The target is the exodeoxyribonuclease 7 small subunit from Gammaproteobacteria.

Target sequence: MSDQEEPDFESTLAALEKVVGDLEGGELPLAAQLAAFEQGMSLADQCKKMLKEAQLRVIQLTGTDEAGNE

Starting antibody Fv, numbered sequentially along each chain: VH: QVQLQQSGPGLVKPSQTLSLTCGISGDSVSSTTAAWNWLRQSPSRGLEWLGRTYYRDSWHNDYAVSMKSRITINPDTSRNQFSLQLNSVTPEDTAVYYCARGEGYFKSYFLGYLGVWGRGTLVTVSS VL: QSVLTQPPSASGTPGQRVTISCSGSSSYIGLGTVNWYQQVPGKPPKLLIYYSNVRASGVSDRFSGSKSGTSASLAISGLQSEDEADYYCEANNVIRFVSVFGGGTKLTVL

The predicted pose of the binder on its target:
């Protein structure tokens, strides 16, 4: 598989959980805290993007959105 | 401060195993804020990261995708060093090999960077 | 072909500002950080910038780094003859835990 391939949802969520664990579990220098926080925000945004894409695919398959609208 | 001393043969025959060792002074190979990396550099491929070994709650290895089938990196806590073994070498493995200390405070070593480098070892793979 | 793309060369005259780009993917640059290294011929690489924009200890404030989207940039202001070297970007894949380097940029000071 290519290193350029987009990660799947489970892998992205696992990475986010690791970053959150590191932020909660340690006394990090400020530069490391800021870098980890920014990485966590990026991973969270990626997870949100993937969930939105999954919602849109459910709408395509069922003809209804998340709230049951056609 | 932290210094890295590389050793190993400069000539290896094709199909054999390339073995290099990197000694550490000023830090411990089991440091929980470090990771111990091997890299190489050649005119045709430039600078390549090969892999790392590090200790957090246990020993971990990460290897470049292209190298996974041939590479092993091991710590040696009793000698305070770490090693590279690269199996089944070809002339395309001819390069200057570097060991490097990565700095990182994370359990998974996500956000690492290479602050200390060895001087490099030219390894030629030739008959 | 490198996962991270750098121009093969760059040039400037003393006193100028030069930038070197590094382009990649979301999994390397977008979701992570970029480190920069200087290599003078005959020596190992030396860390300049880590976490995309933090200067390593002892590095001149003429060097700065930035990241936007899936691209990163190293800037060198007040260019000096001693800045003539090769420059490499590095990024970690935060999902697969692997590191990759760009192809390098040879900077010439004219």
């Amino acid at each position: 598989m290519s290193d350029q391939e987009e990660p799947d949802f489970e892998s992205t969520l696992a990475a986010l959980e690791k970053v959150v664990g590191d932020l909660e579990g340690g006394e990090l220098p400020l530069a490391a805290q800021l870098a980890a926080f920014e990485q966590g925000m990026s991973l969270a945004d990626q997870c949100k993007k993937m969930l939105k894409e999954a919602q849109l695919r459910v709408i395509q398959l069922t003809g209804t959105d998340e709230a049951g609208n056609e | 401060q932290v210094q890295l001393q590389q050793s190993g043969p400069g000539l290896v025959k094709p199909s054999q195993t390339l073995s290099l060792t990197c000694g550490i002074s000023g830090d411990s190979v089991s440091s929980t804020t470090a990771a111990w990396n091997w890299l190489r550099q050649s005119p045709s491929r430039g600078l390549e990261w090969l892999g790392r070994t590090y200790y957090r709650d246990s020993w971990h290895n990460d290897y470049a995708v292209s190298m996974k089938s041939r590479i092993t990196i091991n710590p040696d806590t009793s000698r305070n060093q770490f090693s590279l073994q690269l199996n089944s070498v070809t002339p395309e493995d001819t390069a200057v090999y570097y060991c490097a200390r990565g700095e990182g405070y994370f359990k998974s070593y996500f956000l690492g960077y290479l602050g200390v480098w060895g001087r490099g070892t030219l390894v030629t793979v030739s008959s | 072909q490198s996962v991270l793309t750098q121009p093969p060369s760059a040039s400037g005259t003393p006193g100028q500002r030069v930038t070197i780009s590094c382009s990649g993917s979301s999994s390397y640059i977008g979701l992570g950080t970029v480190n920069w290294y200087q290599q003078v011929p005959g020596k190992p690489p030396k860390l300049l910038i880590y976490y995309s924009n933090v200067r390593a200890s002892g590095v001149s404030d003429r060097f700065s780094g930035s990241k936007s989207g899936t691209s990163a940039s190293l800037a060198i202001s007040g260019l000096q003859s001693e800045d003539e070297a090769d420059y490499y970007c590095e990024a970690n894949n935060v999902i697969r835990f692997v590191s990759v380097f760009g192809g390098g940029t040879k900077l010439t000071v004219l």

All structures and binding effects here are computed rather than measured, and may be mistaken.

## Variant 1

Light Tyr28 hydrogen-bonds to target Asp3, and light Leu31 rests against target Ser42 and Leu43. What happens with histidine in place of Tyr28 and lysine in place of Leu31?

Predicted binding is weaker than for the starting design, which remains the parent, the design to beat. No reliable pose emerges. Lysine's charge may be unwelcome beside a target leucine, though either mutation could be responsible.

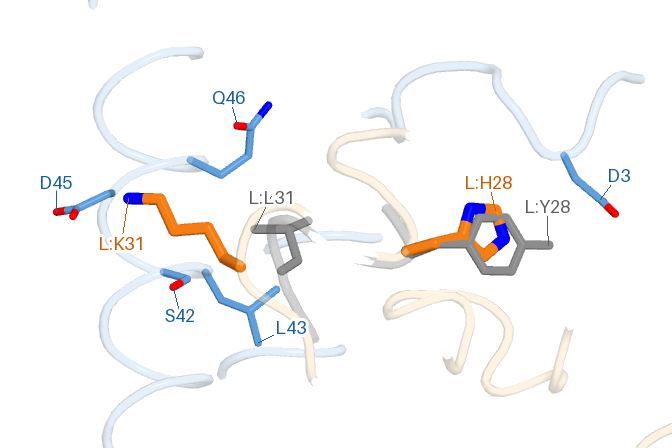
Light Lys31 and His28, laid onto the parent's pose near target Asp3, Ser42 and Leu43, with old side chains gray, new ones orange and target residues blue. Dashes in these pictures mark polar contacts in a single prediction; a bond that most other predictions lack is treated as absent in the text.

## Variant 2

Light Val94 grazes target Ala15, Gln39 and Leu43, while light Arg96 forms salt bridges with target Asp3 and Glu5. What comes of tyrosine in place of Val94 and asparagine in place of Arg96?

The variant scores level with the parent and is not kept. Tyr94 reaches target Pro7, Ala15 and Leu43 and hydrogen-bonds to Thr12, but Asn96 finds no lasting partner. The added packing may offset the lost salt bridges.

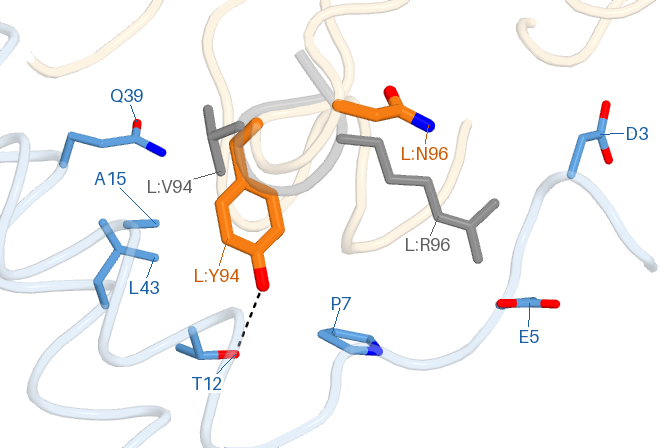
Light Tyr94 and Asn96, with target Asp3, Glu5, Pro7, Thr12, Ala15 and Leu43.

## Variant 3

Light Tyr51 covers target Ala31, Ala32 and Ala35, and light Leu31 meets target Ser42 and Leu43. How does the design fare with isoleucine in place of Tyr51 and phenylalanine in place of Leu31?

Computed binding goes down sharply, and the pose is uncertain. Both replacements are hydrophobic, which suggests that shape also matters at one or both sites.

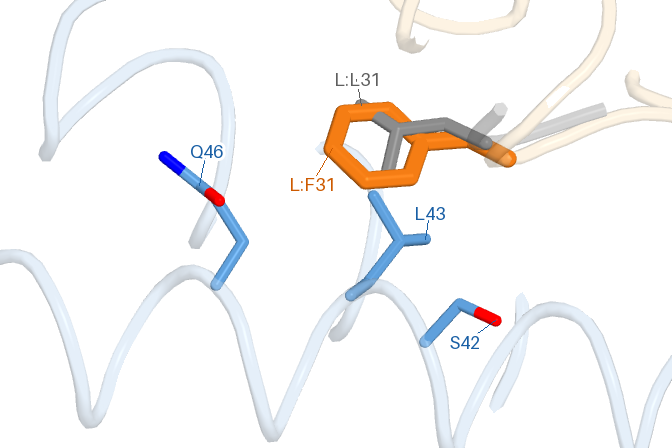
Phenylalanine in place of light Leu31, with target Ser42, Leu43 and Gln46.

## Variant 4

Heavy Tyr105 leans on target Pro29, near the alanines under light Tyr51. What follows from alanine in place of Tyr105 and phenylalanine in place of Tyr51?

This variant scores below the parent, with no dependable structure. One mutation removes a ring and the other only a hydroxyl, but their costs cannot be separated.

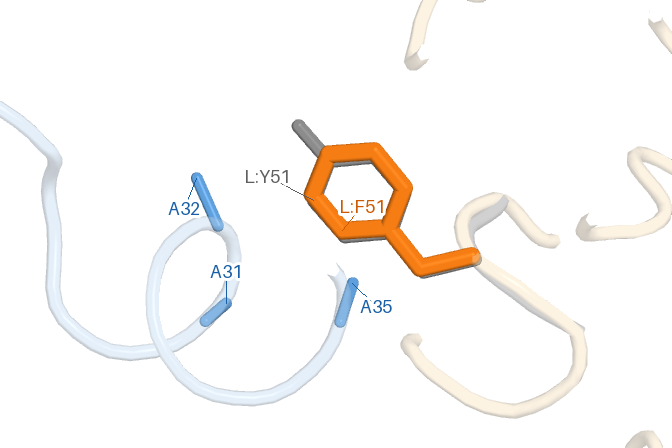
Phenylalanine in place of light Tyr51, with target Ala31, Ala32 and Ala35.

## Variant 5

What about asparagine in place of light Tyr28, which touches target Asp3, and serine in place of light Tyr51, on the target's alanine patch?

Predicted binding is much weaker, and the new contacts cannot be read reliably. Alanines form a low, nonpolar surface on a helix, which a broad ring probably covers better than a small polar serine.

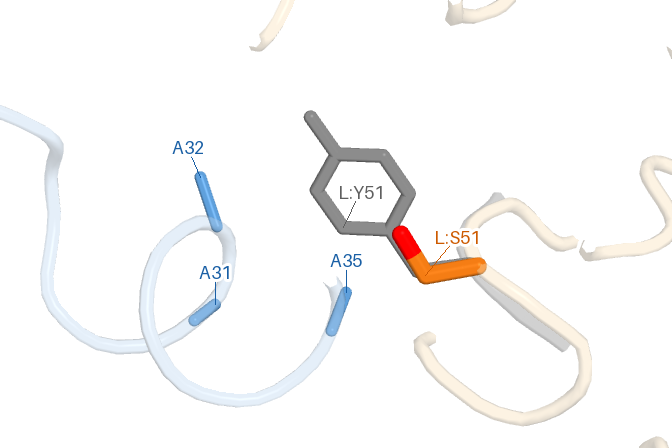
Serine in place of light Tyr51, with target Ala31, Ala32 and Ala35.

## Variant 6

Light Arg96 pairs with target Asp3 and Glu5. How does tyrosine in place of Arg96 combine with phenylalanine in place of light Tyr51, over the alanines?

Computed binding goes down, and no clear pose is found. Losing the salt bridges could matter, but variant 2 tolerates that, so some suspicion falls on the missing hydroxyl of Tyr51.

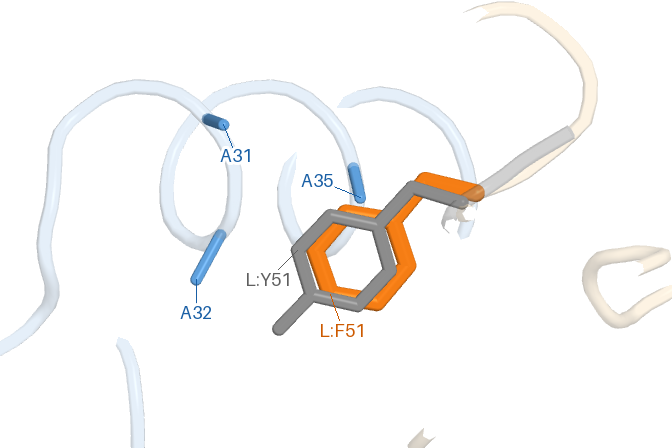
Phenylalanine in place of light Tyr51, beside target Ala31, Ala32 and Ala35.

## Variant 7

Light Ser26 just brushes target Glu6. What results from tyrosine in place of Ser26, along with arginine in place of light Tyr51 on the alanine patch?

The variant scores far below the parent and cannot be placed with confidence. The target's alanines offer nothing to balance arginine's charge, a plausible part of the loss.

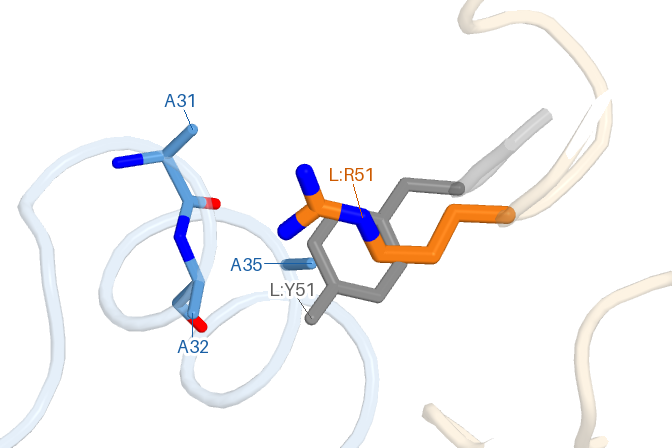
Arginine in place of light Tyr51, with target Ala31, Ala32 and Ala35.

## Variant 8

Heavy Leu111 sits against target Ala35, Ala36 and Gln39, adjoining the patch under light Tyr51. What do histidine in place of Leu111 and leucine in place of Tyr51 do?

The modelled interface deteriorates badly, leaving no trustworthy pose. Added polarity and a lost ring may both disturb packing on this alanine-rich surface.

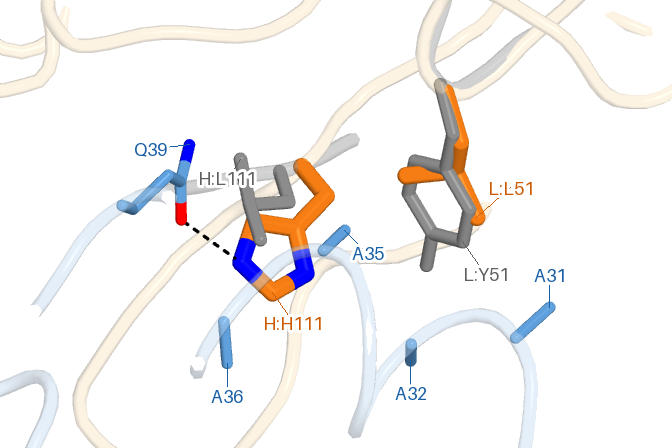
Heavy His111 and light Leu51, with target Ala31, Ala32, Ala35, Ala36 and Gln39.

## Variant 9

Light Ser27 hydrogen-bonds to the backbone of target Asp3, and light Phe97 lies against target Lys18. What happens with valine in place of Ser27 and asparagine in place of Phe97?

Predicted binding is stronger, and this variant becomes the parent. Val27 meets target Pro7, while Asn97 has no persistent contact. Heavy Ser108 gains hydrogen bonds to target Asp22, as heavy Tyr105 and Phe106 give up some packing. The nonpolar match of valine with proline and the new bonds may explain the gain, though neither mutation is tested alone.

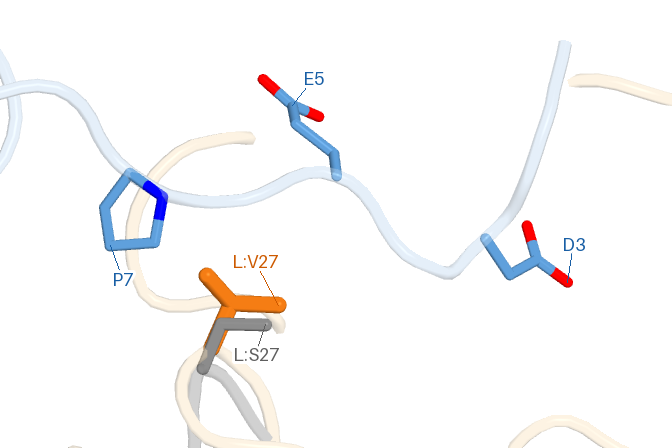
Valine in place of light Ser27, with target Asp3, Glu5 and Pro7.

## Variant 10

Heavy Phe106 now touches target Leu28, Pro29 and Ala32, and light Thr33 touches target Gln39. How do leucine in place of Phe106 and isoleucine in place of Thr33 compare?

Computed binding is about unchanged, so the parent stays. Leu106 contacts target Asp22 and Leu28, Ile33 only skims target Gln39, and heavy Tyr105 regains target Pro29. The contacts seem to be traded about evenly.

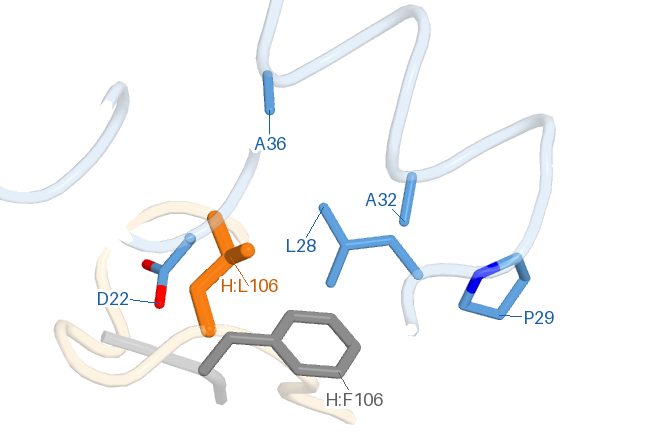
Leucine in place of heavy Phe106, with target Asp22, Leu28, Pro29 and Ala32.

## Variant 11

Heavy Leu111 presses on target Ala36 and Gln39, while light Tyr28 now scarcely reaches target Asp3. What comes of isoleucine in place of Leu111 and serine in place of Tyr28?

The modelled interface deteriorates. Ile111 keeps only target Gln39, Ser28 has no stable contact, and heavy Phe110 loses target Val19 and Gln39. Isoleucine branches closer to the backbone than leucine, which may unsettle its neighbour's packing.

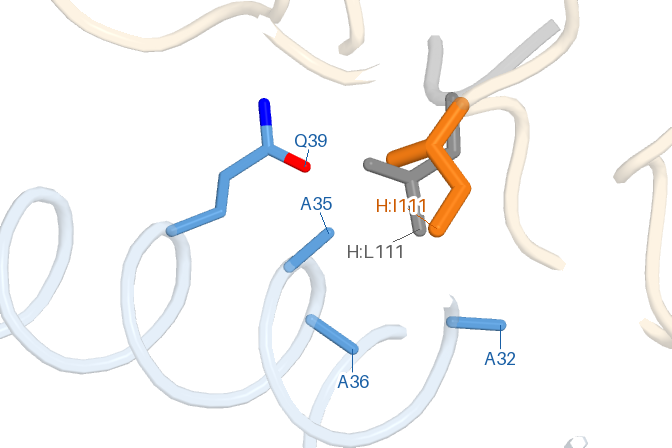
Isoleucine in place of heavy Leu111, with target Ala35, Ala36 and Gln39.

## Variant 12

Light Tyr51 still covers the three target alanines, but light Arg96 now only grazes target Asp3. What about leucine in place of both Tyr51 and Arg96?

Predicted binding is far weaker, with no settled pose. Since Arg96 has little contact left to lose, removing the Tyr51 ring is the likelier cause.

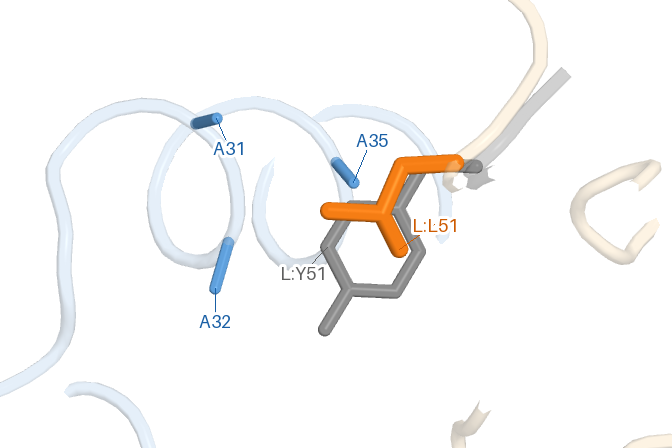
Leucine in place of light Tyr51, with target Ala31, Ala32 and Ala35.

## Variant 13

Heavy Tyr105 has no consistent target contact in the parent, and light Thr33 rests on target Gln39. What follows from proline in place of Tyr105 and valine in place of Thr33?

Computed binding goes up, and both mutations are carried forward. Pro105 fits against target Asp22 and Leu28, Val33 keeps target Gln39, and heavy Lys107 picks up target Lys18. Proline restricts the backbone and may hold the loop in a useful shape, although valine could contribute too.

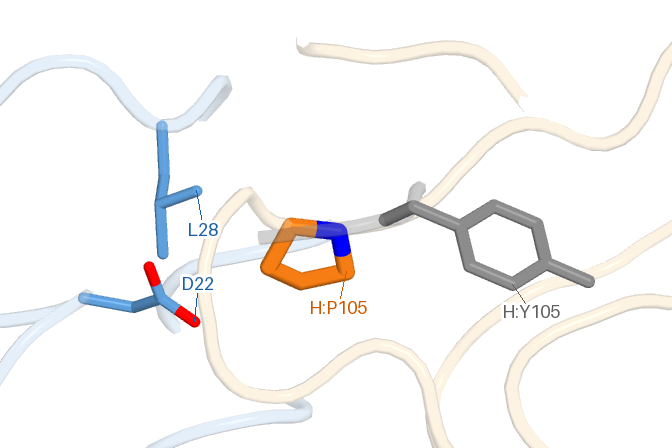
Proline in place of heavy Tyr105 near target Asp22 and Leu28, with the old binder laid onto the new pose.

## Variant 14

Heavy Ser108 touches target Lys18 and Val19 and hydrogen-bonds to Asp22, while light Ser26 bonds to the backbone of target Glu5. What do glycine in place of Ser108 and isoleucine in place of Ser26 do?

The variant scores far below the parent, and its pose is unreliable. Each mutation removes a hydrogen-bonding hydroxyl, and glycine may also loosen the heavy loop.

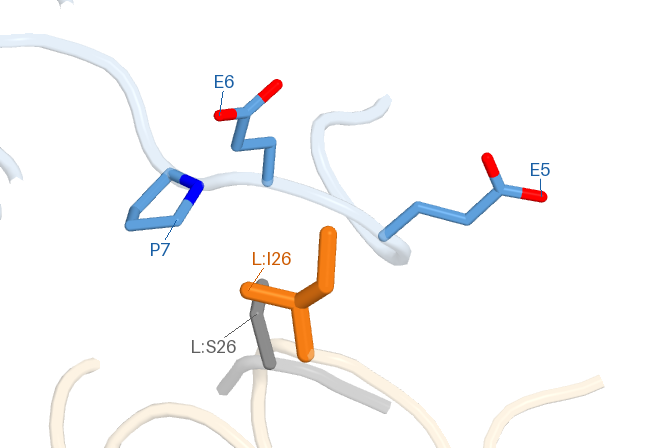
Isoleucine in place of light Ser26, laid onto the parent's pose near target Glu5, Glu6 and Pro7.

## Variant 15

Heavy Phe106 makes a backbone hydrogen bond to target Asp22, and light Ser26 bonds to target Glu5. How does the design respond to tyrosine in place of Phe106 and histidine in place of Ser26?

Predicted binding is weaker. Tyr106 only brushes target Asp22 and Leu28, and His26 bonds to target Gln46 instead. That new bond apparently does not repay the ones lost.

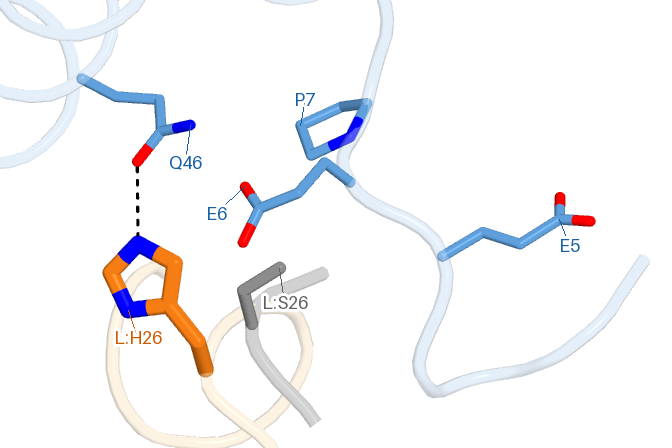
Histidine in place of light Ser26, with target Glu5, Glu6, Pro7 and Gln46.

## Variant 16

Light Tyr50, in the framework, lightly touches target Ala31. What happens with tryptophan in place of Tyr50 and glycine in place of heavy Ser108, the partner of target Lys18, Val19 and Asp22?

Computed binding goes down steeply, and the pose shifts. Trp50 reaches target Leu28, Pro29 and Ala32, but Gly108 hardly meets target Lys18, and heavy Lys107 lets go of target Lys18 and Asp22. Both Gly108 variants fall far, which implicates the loss of serine, though the bulky tryptophan may also drive the shift.

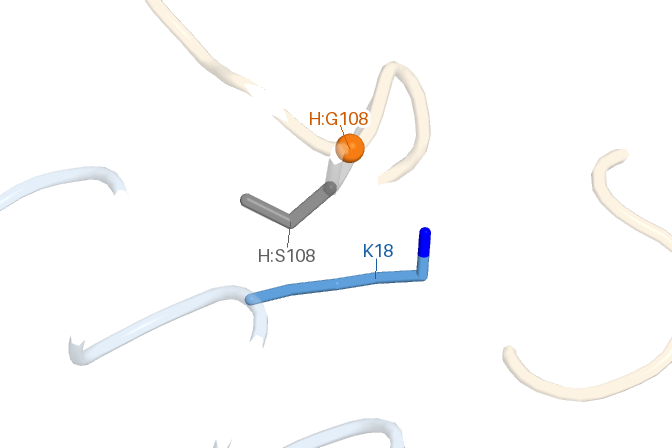
Glycine in place of heavy Ser108 near target Lys18, with the old binder laid onto the new pose.

## Variant 17

Heavy Phe106 bonds through its backbone to target Asp22, while light Ser99 has no regular target contact. What results from proline in place of Phe106 and aspartate in place of Ser99?

The modelled interface improves, and both mutations are kept. Pro106 merely skims target Asp22 and Leu28, and Asp99 finds no lasting partner, so their own contacts do not explain the gain. Heavy Ser108 adds a hydrogen bond to the backbone of target Lys18, perhaps because consecutive prolines position the loop more favorably.

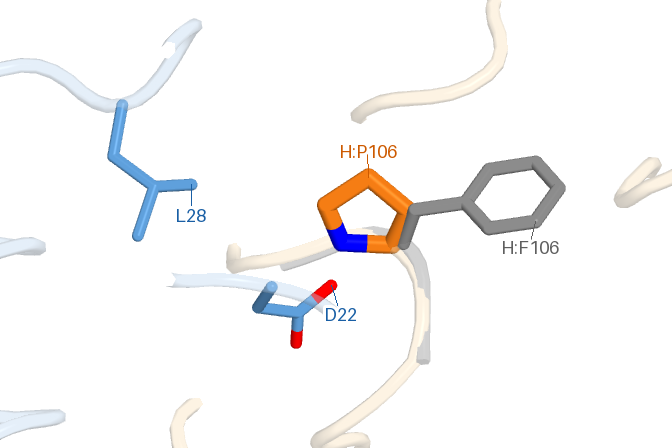
Proline in place of heavy Phe106, with target Asp22 and Leu28.

## What the target wants

Variant 17 is the best overall and scores far above the start. It carries heavy Pro105 and Pro106, with light Val27, Val33, Asn97 and Asp99.

Final sequence: VH: QVQLQQSGPGLVKPSQTLSLTCGISGDSVSSTTAAWNWLRQSPSRGLEWLGRTYYRDSWHNDYAVSMKSRITINPDTSRNQFSLQLNSVTPEDTAVYYCARGEGPPKSYFLGYLGVWGRGTLVTVSS VL: QSVLTQPPSASGTPGQRVTISCSGSSVYIGLGVVNWYQQVPGKPPKLLIYYSNVRASGVSDRFSGSKSGTSASLAISGLQSEDEADYYCEANNVIRNVDVFGGGTKLTVL

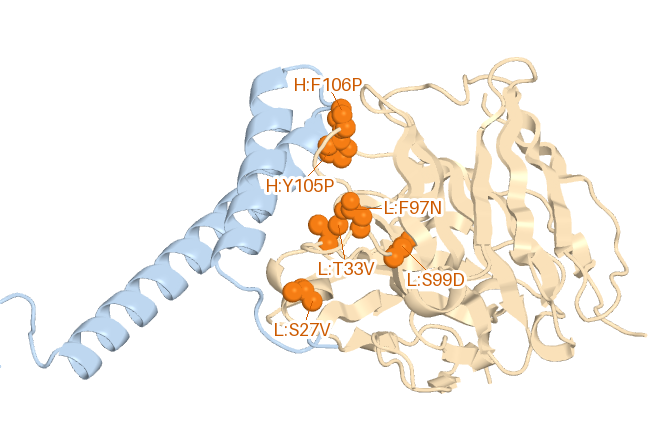
The whole final complex, with the target pale blue, the binder pale orange and side chains that differ from the start as orange spheres.

The predictions favor a heavy CDR3 loop held against the target helix at Lys18, Val19 and Asp22. Heavy Ser108 supplies a small hydrogen-bonding side chain, Lys107 adds packing and a backbone bond, and prolines at 105 and 106 probably shape the loop. Hydrophobic heavy Phe110 and Leu111 cover target Val19, Gln39 and Ala36.

On the light chain, they favor Tyr51 over target Ala31, Ala32 and Ala35. Every variant replacing it scores below its parent, less severely when phenylalanine keeps the ring, though each has a second mutation. Aliphatic light Val27, Leu31 and Ile95 gather around target Pro7, with Leu31 also reaching target Leu43. Target Gln39 meets light Val33 and the backbone of light Leu31 and Gly32.

The same paired results argue against glycine at heavy 108, bulky residues at light 26, and replacing light Tyr28, Leu31, Tyr51 or heavy Leu111. Extra contacts from a larger side chain do not ensure stronger predicted binding: the favored changes are mostly compact residues that leave the existing anchors in place.